# A nanobody against limonene-1,2-epoxide hydrolase

Target, limonene-1,2-epoxide hydrolase from Actinomycetota: MASASDNEQLVRDMLSAWERRDSRFILEHLTEDAVYHAVPLRPVIGKAALTPWVTSFEDVAPGRLEVRNQVAGGDVVMNERTDHITIEGTEVSLAICAVFEIEEGRIRAWREYFDLAGLRASLP

Starting nanobody, numbered sequentially along the chain: EVQLVESGGGLVQAGESLRLSCAASGSLDNIDFMGWYRQPPGKQREGVAAIAFGITEGYAESVKGRFAISKANAKNTVYLQMNSLRPEDTAVYYCKVIEGANDYWGQGTQVTVSS

Backbone model:
Amino acid sequence: MASASDNEQLVRDMLSAWERRDSRFILEHLTEDAVYHAVPLRPVIGKAALTPWVTSFEDVAPGRLEVRNQVAGGDVVMNERTDHITIEGTEVSLAICAVFEIEEGRIRAWREYFDLAGLRASLP
Amino acid sequence: EVQLVESGGGLVQAGESLRLSCAASGSLDNIDFMGWYRQPPGKQREGVAAIAFGITEGYAESVKGRFAISKANAKNTVYLQMNSLRPEDTAVYYCKVIEGANDYWGQGTQVTVSS
């Protein structure tokens, strides 16, 4: 049984894997029914649907992820991040709050909350 | 069936610009990824630029600052603006689109940059 400390480390390792474009690590640590949901957008349901776009980042950098705070309790991890990304040609710092639900060392749900409308309104 | 058609390739001199277009035909309701890849002569295909979820742009280090990816919201079309072209940018350029578990590739458009 994975501890909250193990779950916290898994999330840190997953974020590091995203920055390193380590698609194998990412896919190995998702459940088959995993859901990724950038909440202002449509969810991506299932590892089969996630696999093509996870592997598409192997060649292009998705940005830098800066964790500000992270807490874990039971099978849930939450973090507050600043993601350094490019949107419509502009480099921005996007404030994100994320929730990860973990099942036996694998992420079953990855939700990201952010203000997409506000971000778009602030672009030049 | 979804089909992707690239256009805008050609022969140019170093320092010049080109704009590639990729139009998707068919029904694409929810595009998770739009991107450009290239295959230089005698080399493997490599990623150039992408937009994830219609929002986040990523670039290969070799093109960062010179190339810009964008999309046309109403047209299922992705563009690649290529500025300050160099001979090493010579390649067949391919468009890729992902919807769910499906990825789609275009047939490619040749870009040749002469010195």

All structures and changes in binding described here are computed predictions, not laboratory measurements.

## The target's Thr86 strand and Trp53 helix

The first variant is p.Glu57Asp/p.Tyr59Val/p.Ile98Glu. Binder Glu57, in CDR2, pairs backbones with target Thr86 and hydrogen-bonds to the backbone of target Glu88 and Gly89. Binder Tyr59 grazes target Val60 and Ala61, while Ile98, in CDR3, rests on target Pro52 and Trp53. The variant scores far below the parent and yields no reliable binding mode. Shortening residue 57 or placing a charge against nonpolar rings could be responsible.

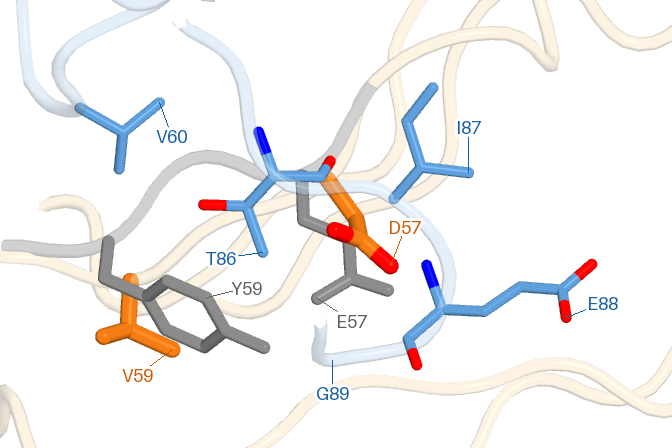
Mutations p.Glu57Asp/p.Tyr59Val overlaid on the parent's pose near target Val60 and Thr86 to Gly89, with old side chains gray, new ones orange and target residues blue. Here and below, any dashes link polar atoms that lie close in one sampled model; the text goes by what most predictions agree on, which may be fewer bonds.

In p.Phe53Leu, the binder gives up a CDR2 ring lying against target Tyr36, Leu41, Val44 and Trp53. It scores level with the parent, which stays. Leucine keeps all these partners except Val44, so a smaller hydrophobic group seems adequate in this setting.

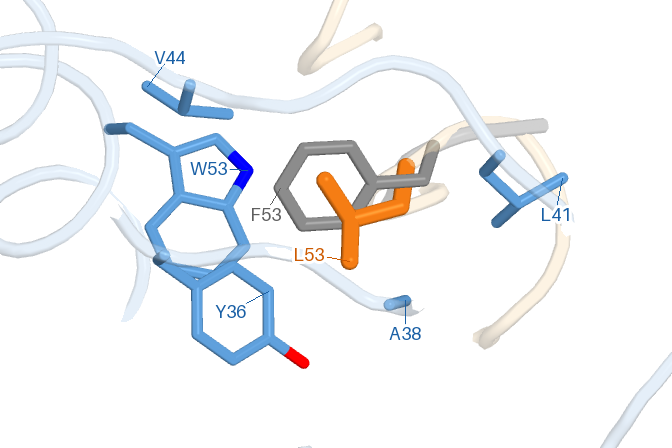
Mutation p.Phe53Leu with target Tyr36, Ala38, Leu41, Val44 and Trp53.

The mutation p.Phe33Ile replaces a CDR1 ring that leans on target Ser56. It is expected to enhance affinity, and the variant becomes the parent. Ile33 packs against target Trp53 and Phe57, and binder Tyr37 and Ala50 also settle against Phe57. A compact, branched side chain probably fits this aromatic face of the helix more closely.

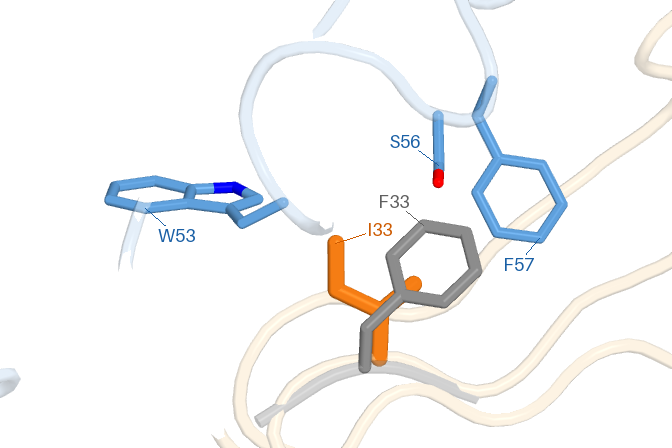
Mutation p.Phe33Ile with target Trp53, Ser56 and Phe57.

## CDR1 and CDR2 around target Leu41 and Arg42

Variant p.Asp32Asn/p.Phe53Leu/p.Thr56Val alters three binder contacts: the Asp32 salt bridge to target Arg42, Phe53 on target Tyr36, Val44 and Trp53, and Thr56 on target Ile85. Predicted affinity is essentially unchanged, and the parent is retained. Leu53 touches target Leu41, and Val56 stays on Ile85. Binder Asp29 takes over the salt bridge to Arg42, which may offset the loss at position 32.

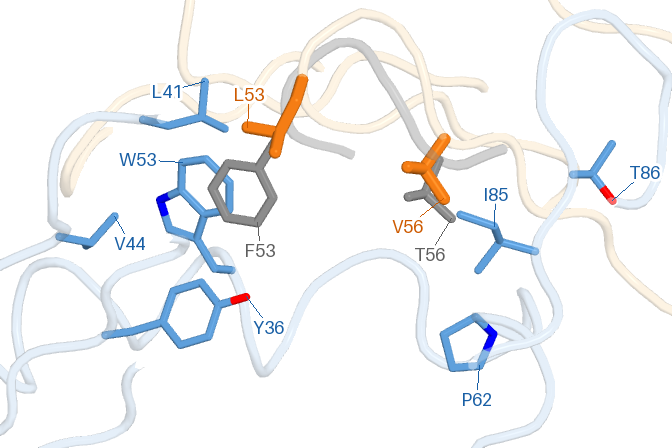
Mutations p.Phe53Leu/p.Thr56Val with target Tyr36, Leu41, Val44, Trp53, Pro62, Ile85 and Thr86.

Next, p.Phe53Met/p.Tyr59Gln changes the same ring along with binder Tyr59, which skims target Asp59, Val60 and Ala61. This pair is expected to reduce affinity sharply. Met53 lies against target Leu41 and Trp53, and Gln59 remains peripheral. Flexible chains may hold CDR2 less firmly than rings, but the contacts do not account for so large a drop.

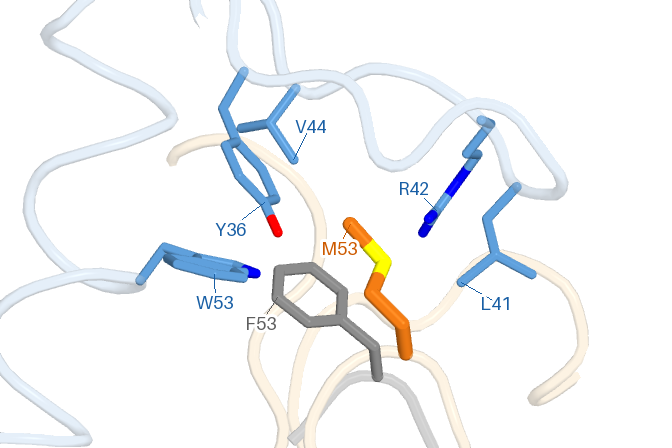
Mutation p.Phe53Met with target Tyr36, Leu41, Arg42, Val44 and Trp53.

With p.Glu57Gln/p.Ala101Asp, the changes fall on binder Glu57, bonded to target Thr86, Glu88 and Gly89, and on CDR3 Ala101, which brushes target Ala48, Ala49 and Pro52. The variant scores far below the parent, without a trustworthy docked position. It removes a carboxylate from backbone partners and adds one beside a nonpolar patch, and either might be costly.

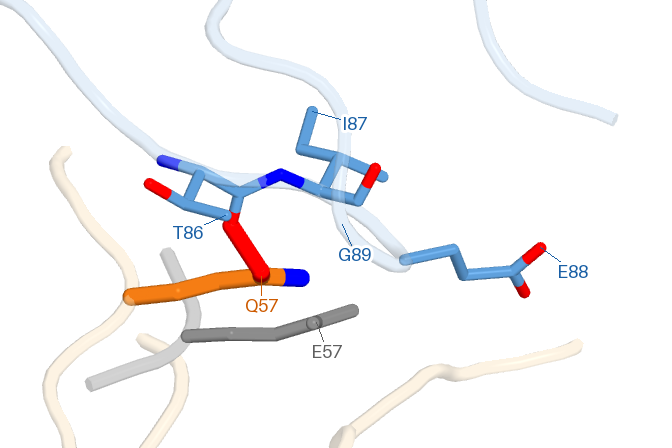
Mutation p.Glu57Gln with target Thr86, Ile87, Glu88 and Gly89.

On its own, p.Asp32Asn neutralizes the binder's salt-bridge partner for target Arg42. It scores about the same as the parent and is not adopted. Asn32 only grazes target Val44, but binder Tyr59 gains a backbone hydrogen bond with target Ala61, and CDR3 gains packing on target Ala49 and Ser56. These adjustments may compensate.

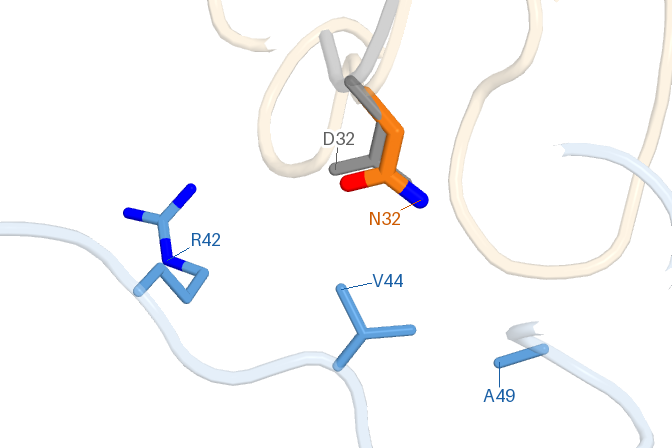
Mutation p.Asp32Asn with target Arg42, Val44 and Ala49.

The single mutation p.Phe53Leu returns, now on the Ile33 parent, where the ring contacts target Tyr36, Val44 and Trp53. Here it is expected to reduce affinity. Leu53 touches target Leu41 and Trp53, while binder Tyr37 and Ala50 let go of target Phe57. The swap was neutral earlier, so its effect apparently depends on how neighboring residues seat the binder.

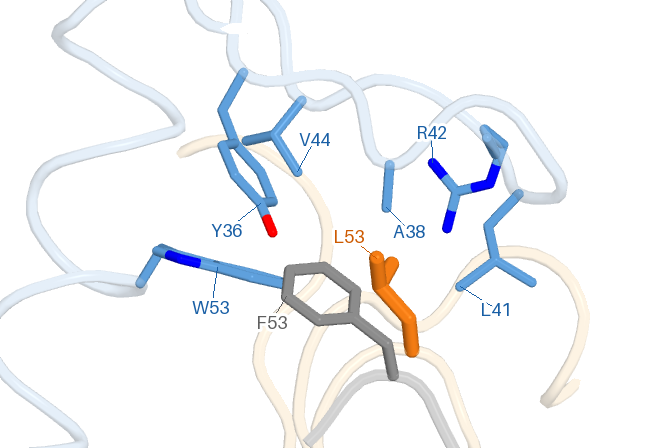
Mutation p.Phe53Leu with target Tyr36, Ala38, Leu41, Arg42, Val44 and Trp53.

## Hydrophobic patches and the Glu88 loop of the target

Variant p.Ile33His puts an imidazole where binder isoleucine meets target Trp53 and Phe57. It scores far below the parent. His33 turns to target Ser56 and hydrogen-bonds with it, leaving both aromatic partners. Phenylalanine also favored Ser56, suggesting that rings fit this spot poorly and that a polar bond cannot replace the packing.

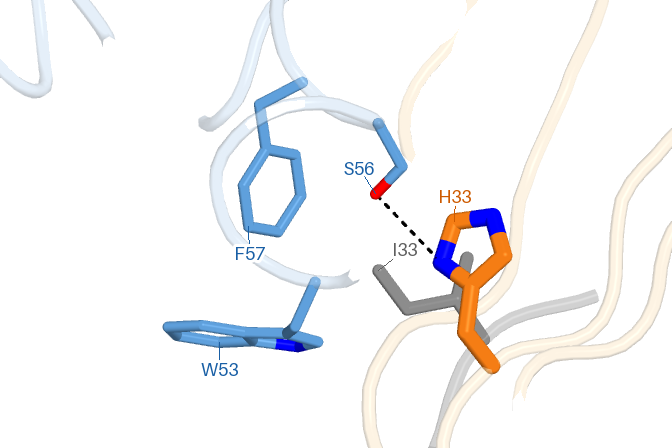
Mutation p.Ile33His with target Trp53, Ser56 and Phe57.

The mutation p.Glu57Gln now appears alone, at the binder residue that pairs with target Thr86 and bonds to the Glu88 and Gly89 backbone. A large fall in affinity is predicted. Gln57 still touches target Thr86 and meets Ile87, but all those hydrogen bonds disappear. Glutamine has the same length, so the carboxylate probably matters, as an acceptor for backbone NH groups. This mutation could by itself explain the earlier result with p.Ala101Asp.

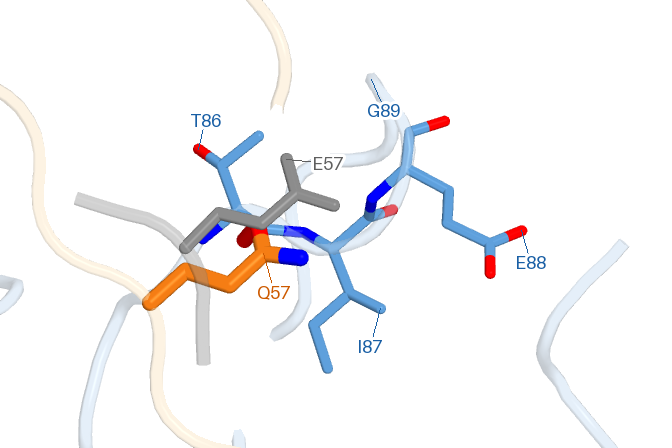
Mutation p.Glu57Gln with target Thr86, Ile87, Glu88 and Gly89.

In p.Ile31Tyr/p.Phe53Leu/p.Ile55Leu, binder Ile31 starts in faint contact with target Arg42, Phe53 on target Tyr36, Val44 and Trp53, and Ile55 on target Leu41, Ile87 and Leu116. The combination scores above the parent and replaces it. Leu55 keeps those partners and adds target Phe114, Leu53 sits on Leu41 and Trp53, and Tyr31 remains marginal. Binder Asp29 gains a backbone hydrogen bond to Arg42. Better filling of the hydrophobic pocket is plausible, though no mutation can be credited separately. Binder Tyr37 and Ala50 again lose target Phe57, so those contacts seem dispensable here.

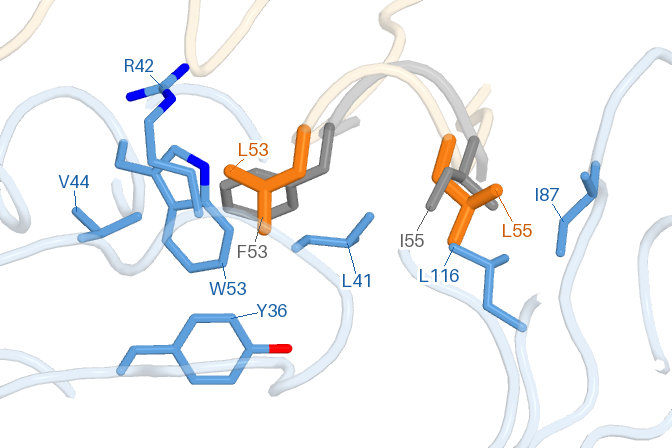
Mutations p.Phe53Leu/p.Ile55Leu with target Tyr36, Leu41, Arg42, Val44, Trp53, Ile87 and Leu116.

In CDR3, p.Ile98His changes the binder side chain resting on target Pro52. It is expected to reduce affinity greatly. His98 keeps that contact, but CDR1 rearranges: Tyr31 moves onto target Leu41 and Arg42, while Asp29 and Asp32 lose their bonds to Arg42. The more polar ring may unsettle the binder's seating on the helix, consistent with the earlier variant containing Glu98.

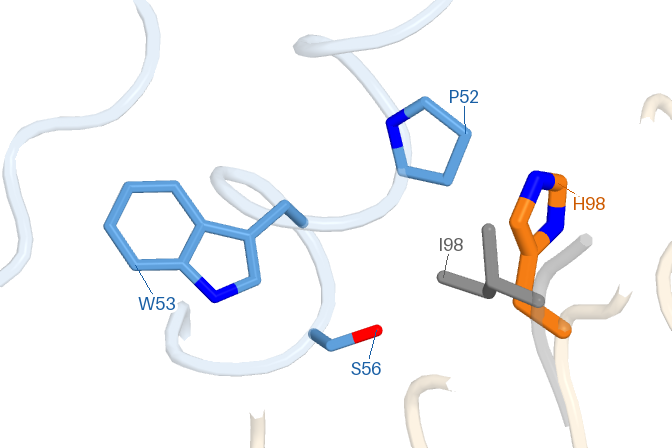
Mutation p.Ile98His with target Pro52, Trp53 and Ser56.

## The target's Val60–Pro62 loop and the rim of the site

Variant p.Thr56Val/p.Gly58Ala involves two CDR2 residues: Thr56, against target Ile85, and Gly58, just within reach of target Val60 and Ala61. It is expected to enhance affinity and is carried forward. Val56 spans target Ile85 and Pro62, and Ala58 packs against Val60, Ala61 and Pro62. Trading a hydroxyl for a methyl and adding another methyl probably suits this nonpolar surface, although the two contributions are not separated.

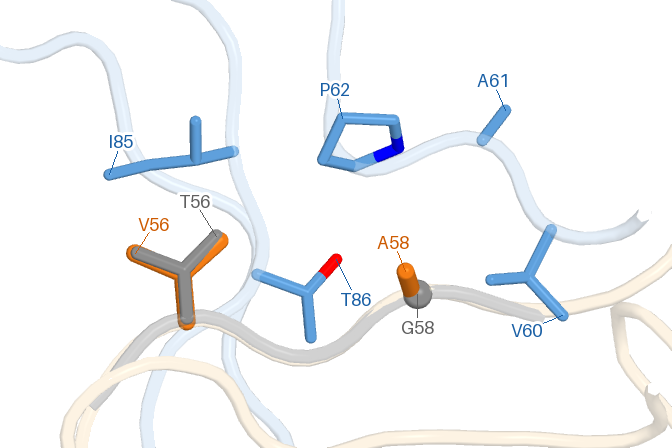
Mutations p.Thr56Val/p.Gly58Ala with target Val60, Ala61, Pro62, Ile85 and Thr86.

On this parent, p.Asp32Asn affects a binder residue that both bridges to target Arg42 and packs against target Trp53. The variant scores far below the parent. Asn32 makes only glancing contacts, binder Leu53 leaves target Trp53, and binder Ala58 leaves target Ala61. Since the mutation was tolerated earlier, this interface seems to rely more on Asp32 and to be less able to compensate.

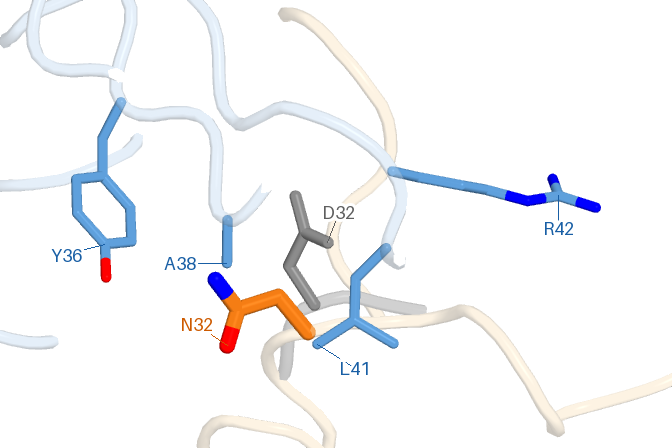
Mutation p.Asp32Asn with target Tyr36, Ala38, Leu41 and Arg42, the parent overlaid on the variant's pose.

The pair p.Leu53Met/p.Lys96His alters binder Leu53, on target Leu41 and Trp53, and CDR3 Lys96, which lightly touches target Ser56. Predicted affinity drops steeply. Met53 ends up at target Leu123, His96 has no lasting partner, and binder Leu55 loses target Leu41. The binder appears to have shifted. Both variants with Met53 fare poorly, but each carries a second mutation.

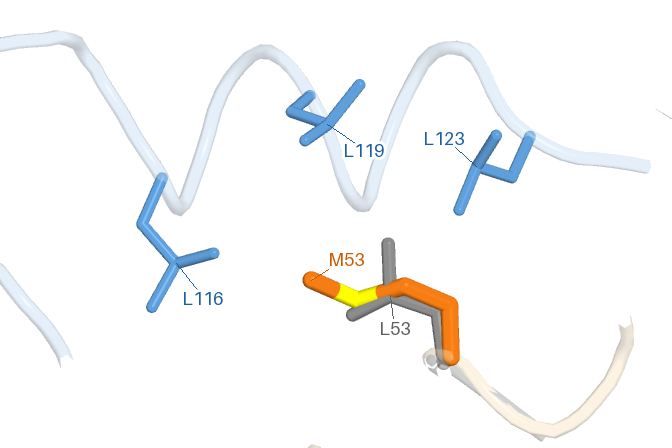
Mutation p.Leu53Met with target Leu116, Leu119 and Leu123, the parent overlaid on the variant's pose.

The mutation p.Leu55His replaces the binder leucine nestled among target Leu41, Ile87, Phe114 and Leu116. It scores far below the parent, which is kept. Of those partners, His55 retains only Ile87, and it hydrogen-bonds to target Glu88 and Arg120. Binder Ala58 also loses target Ala61 and Pro62. The imidazole probably prefers the polar rim, leaving the pocket unfilled.

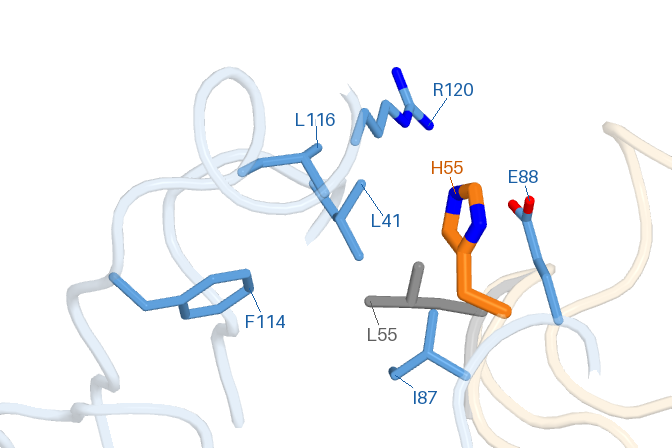
Mutation p.Leu55His with target Leu41, Ile87, Glu88, Phe114, Leu116 and Arg120.

## The whole interface

The best design carries p.Ile31Tyr/p.Phe33Ile/p.Phe53Leu/p.Ile55Leu/p.Thr56Val/p.Gly58Ala. It scores far above the starting nanobody, and its interface is predicted with confidence.

Final nanobody: EVQLVESGGGLVQAGESLRLSCAASGSLDNYDIMGWYRQPPGKQREGVAAIALGLVEAYAESVKGRFAISKANAKNTVYLQMNSLRPEDTAVYYCKVIEGANDYWGQGTQVTVSS

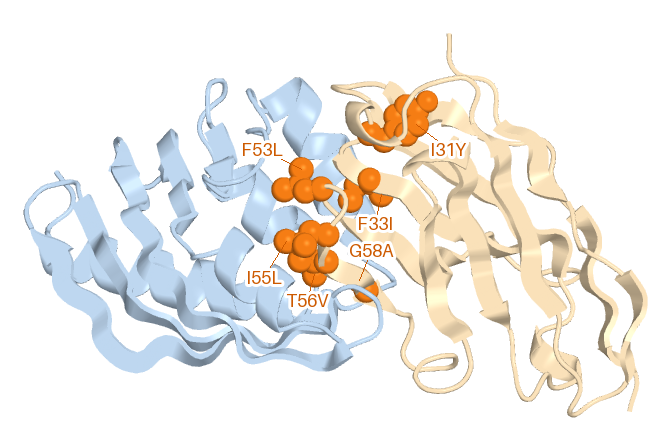
The final complex, with the target pale blue, the binder pale orange and side chains that differ from the start as orange spheres.

The predictions favor aliphatic side chains over most of this site. On the binder, that means isoleucine at 33 against target Trp53 and Phe57, isoleucine at 98 against target Pro52, and leucine at 55 in the pocket of target Leu41, Ile87, Phe114 and Leu116. Binder Val56 and Ala58 together cover target Val60 to Pro62 and Ile85. Binder position 53 takes phenylalanine or leucine depending on its neighbors, with leucine favored in combination with Tyr31 and Leu55.

Two acidic binder residues complete the favored pattern. Glu57 anchors CDR2 to the backbone of target Thr86, Glu88 and Gly89, and Asp32 pairs with target Arg42, a link that matters in the final design more than in an earlier one. The predictions argue against turning either into an amide there, and against histidine at binder positions 33, 55 or 98, even when it brings new hydrogen bonds. Methionine at binder position 53 is also suspect, on weaker evidence.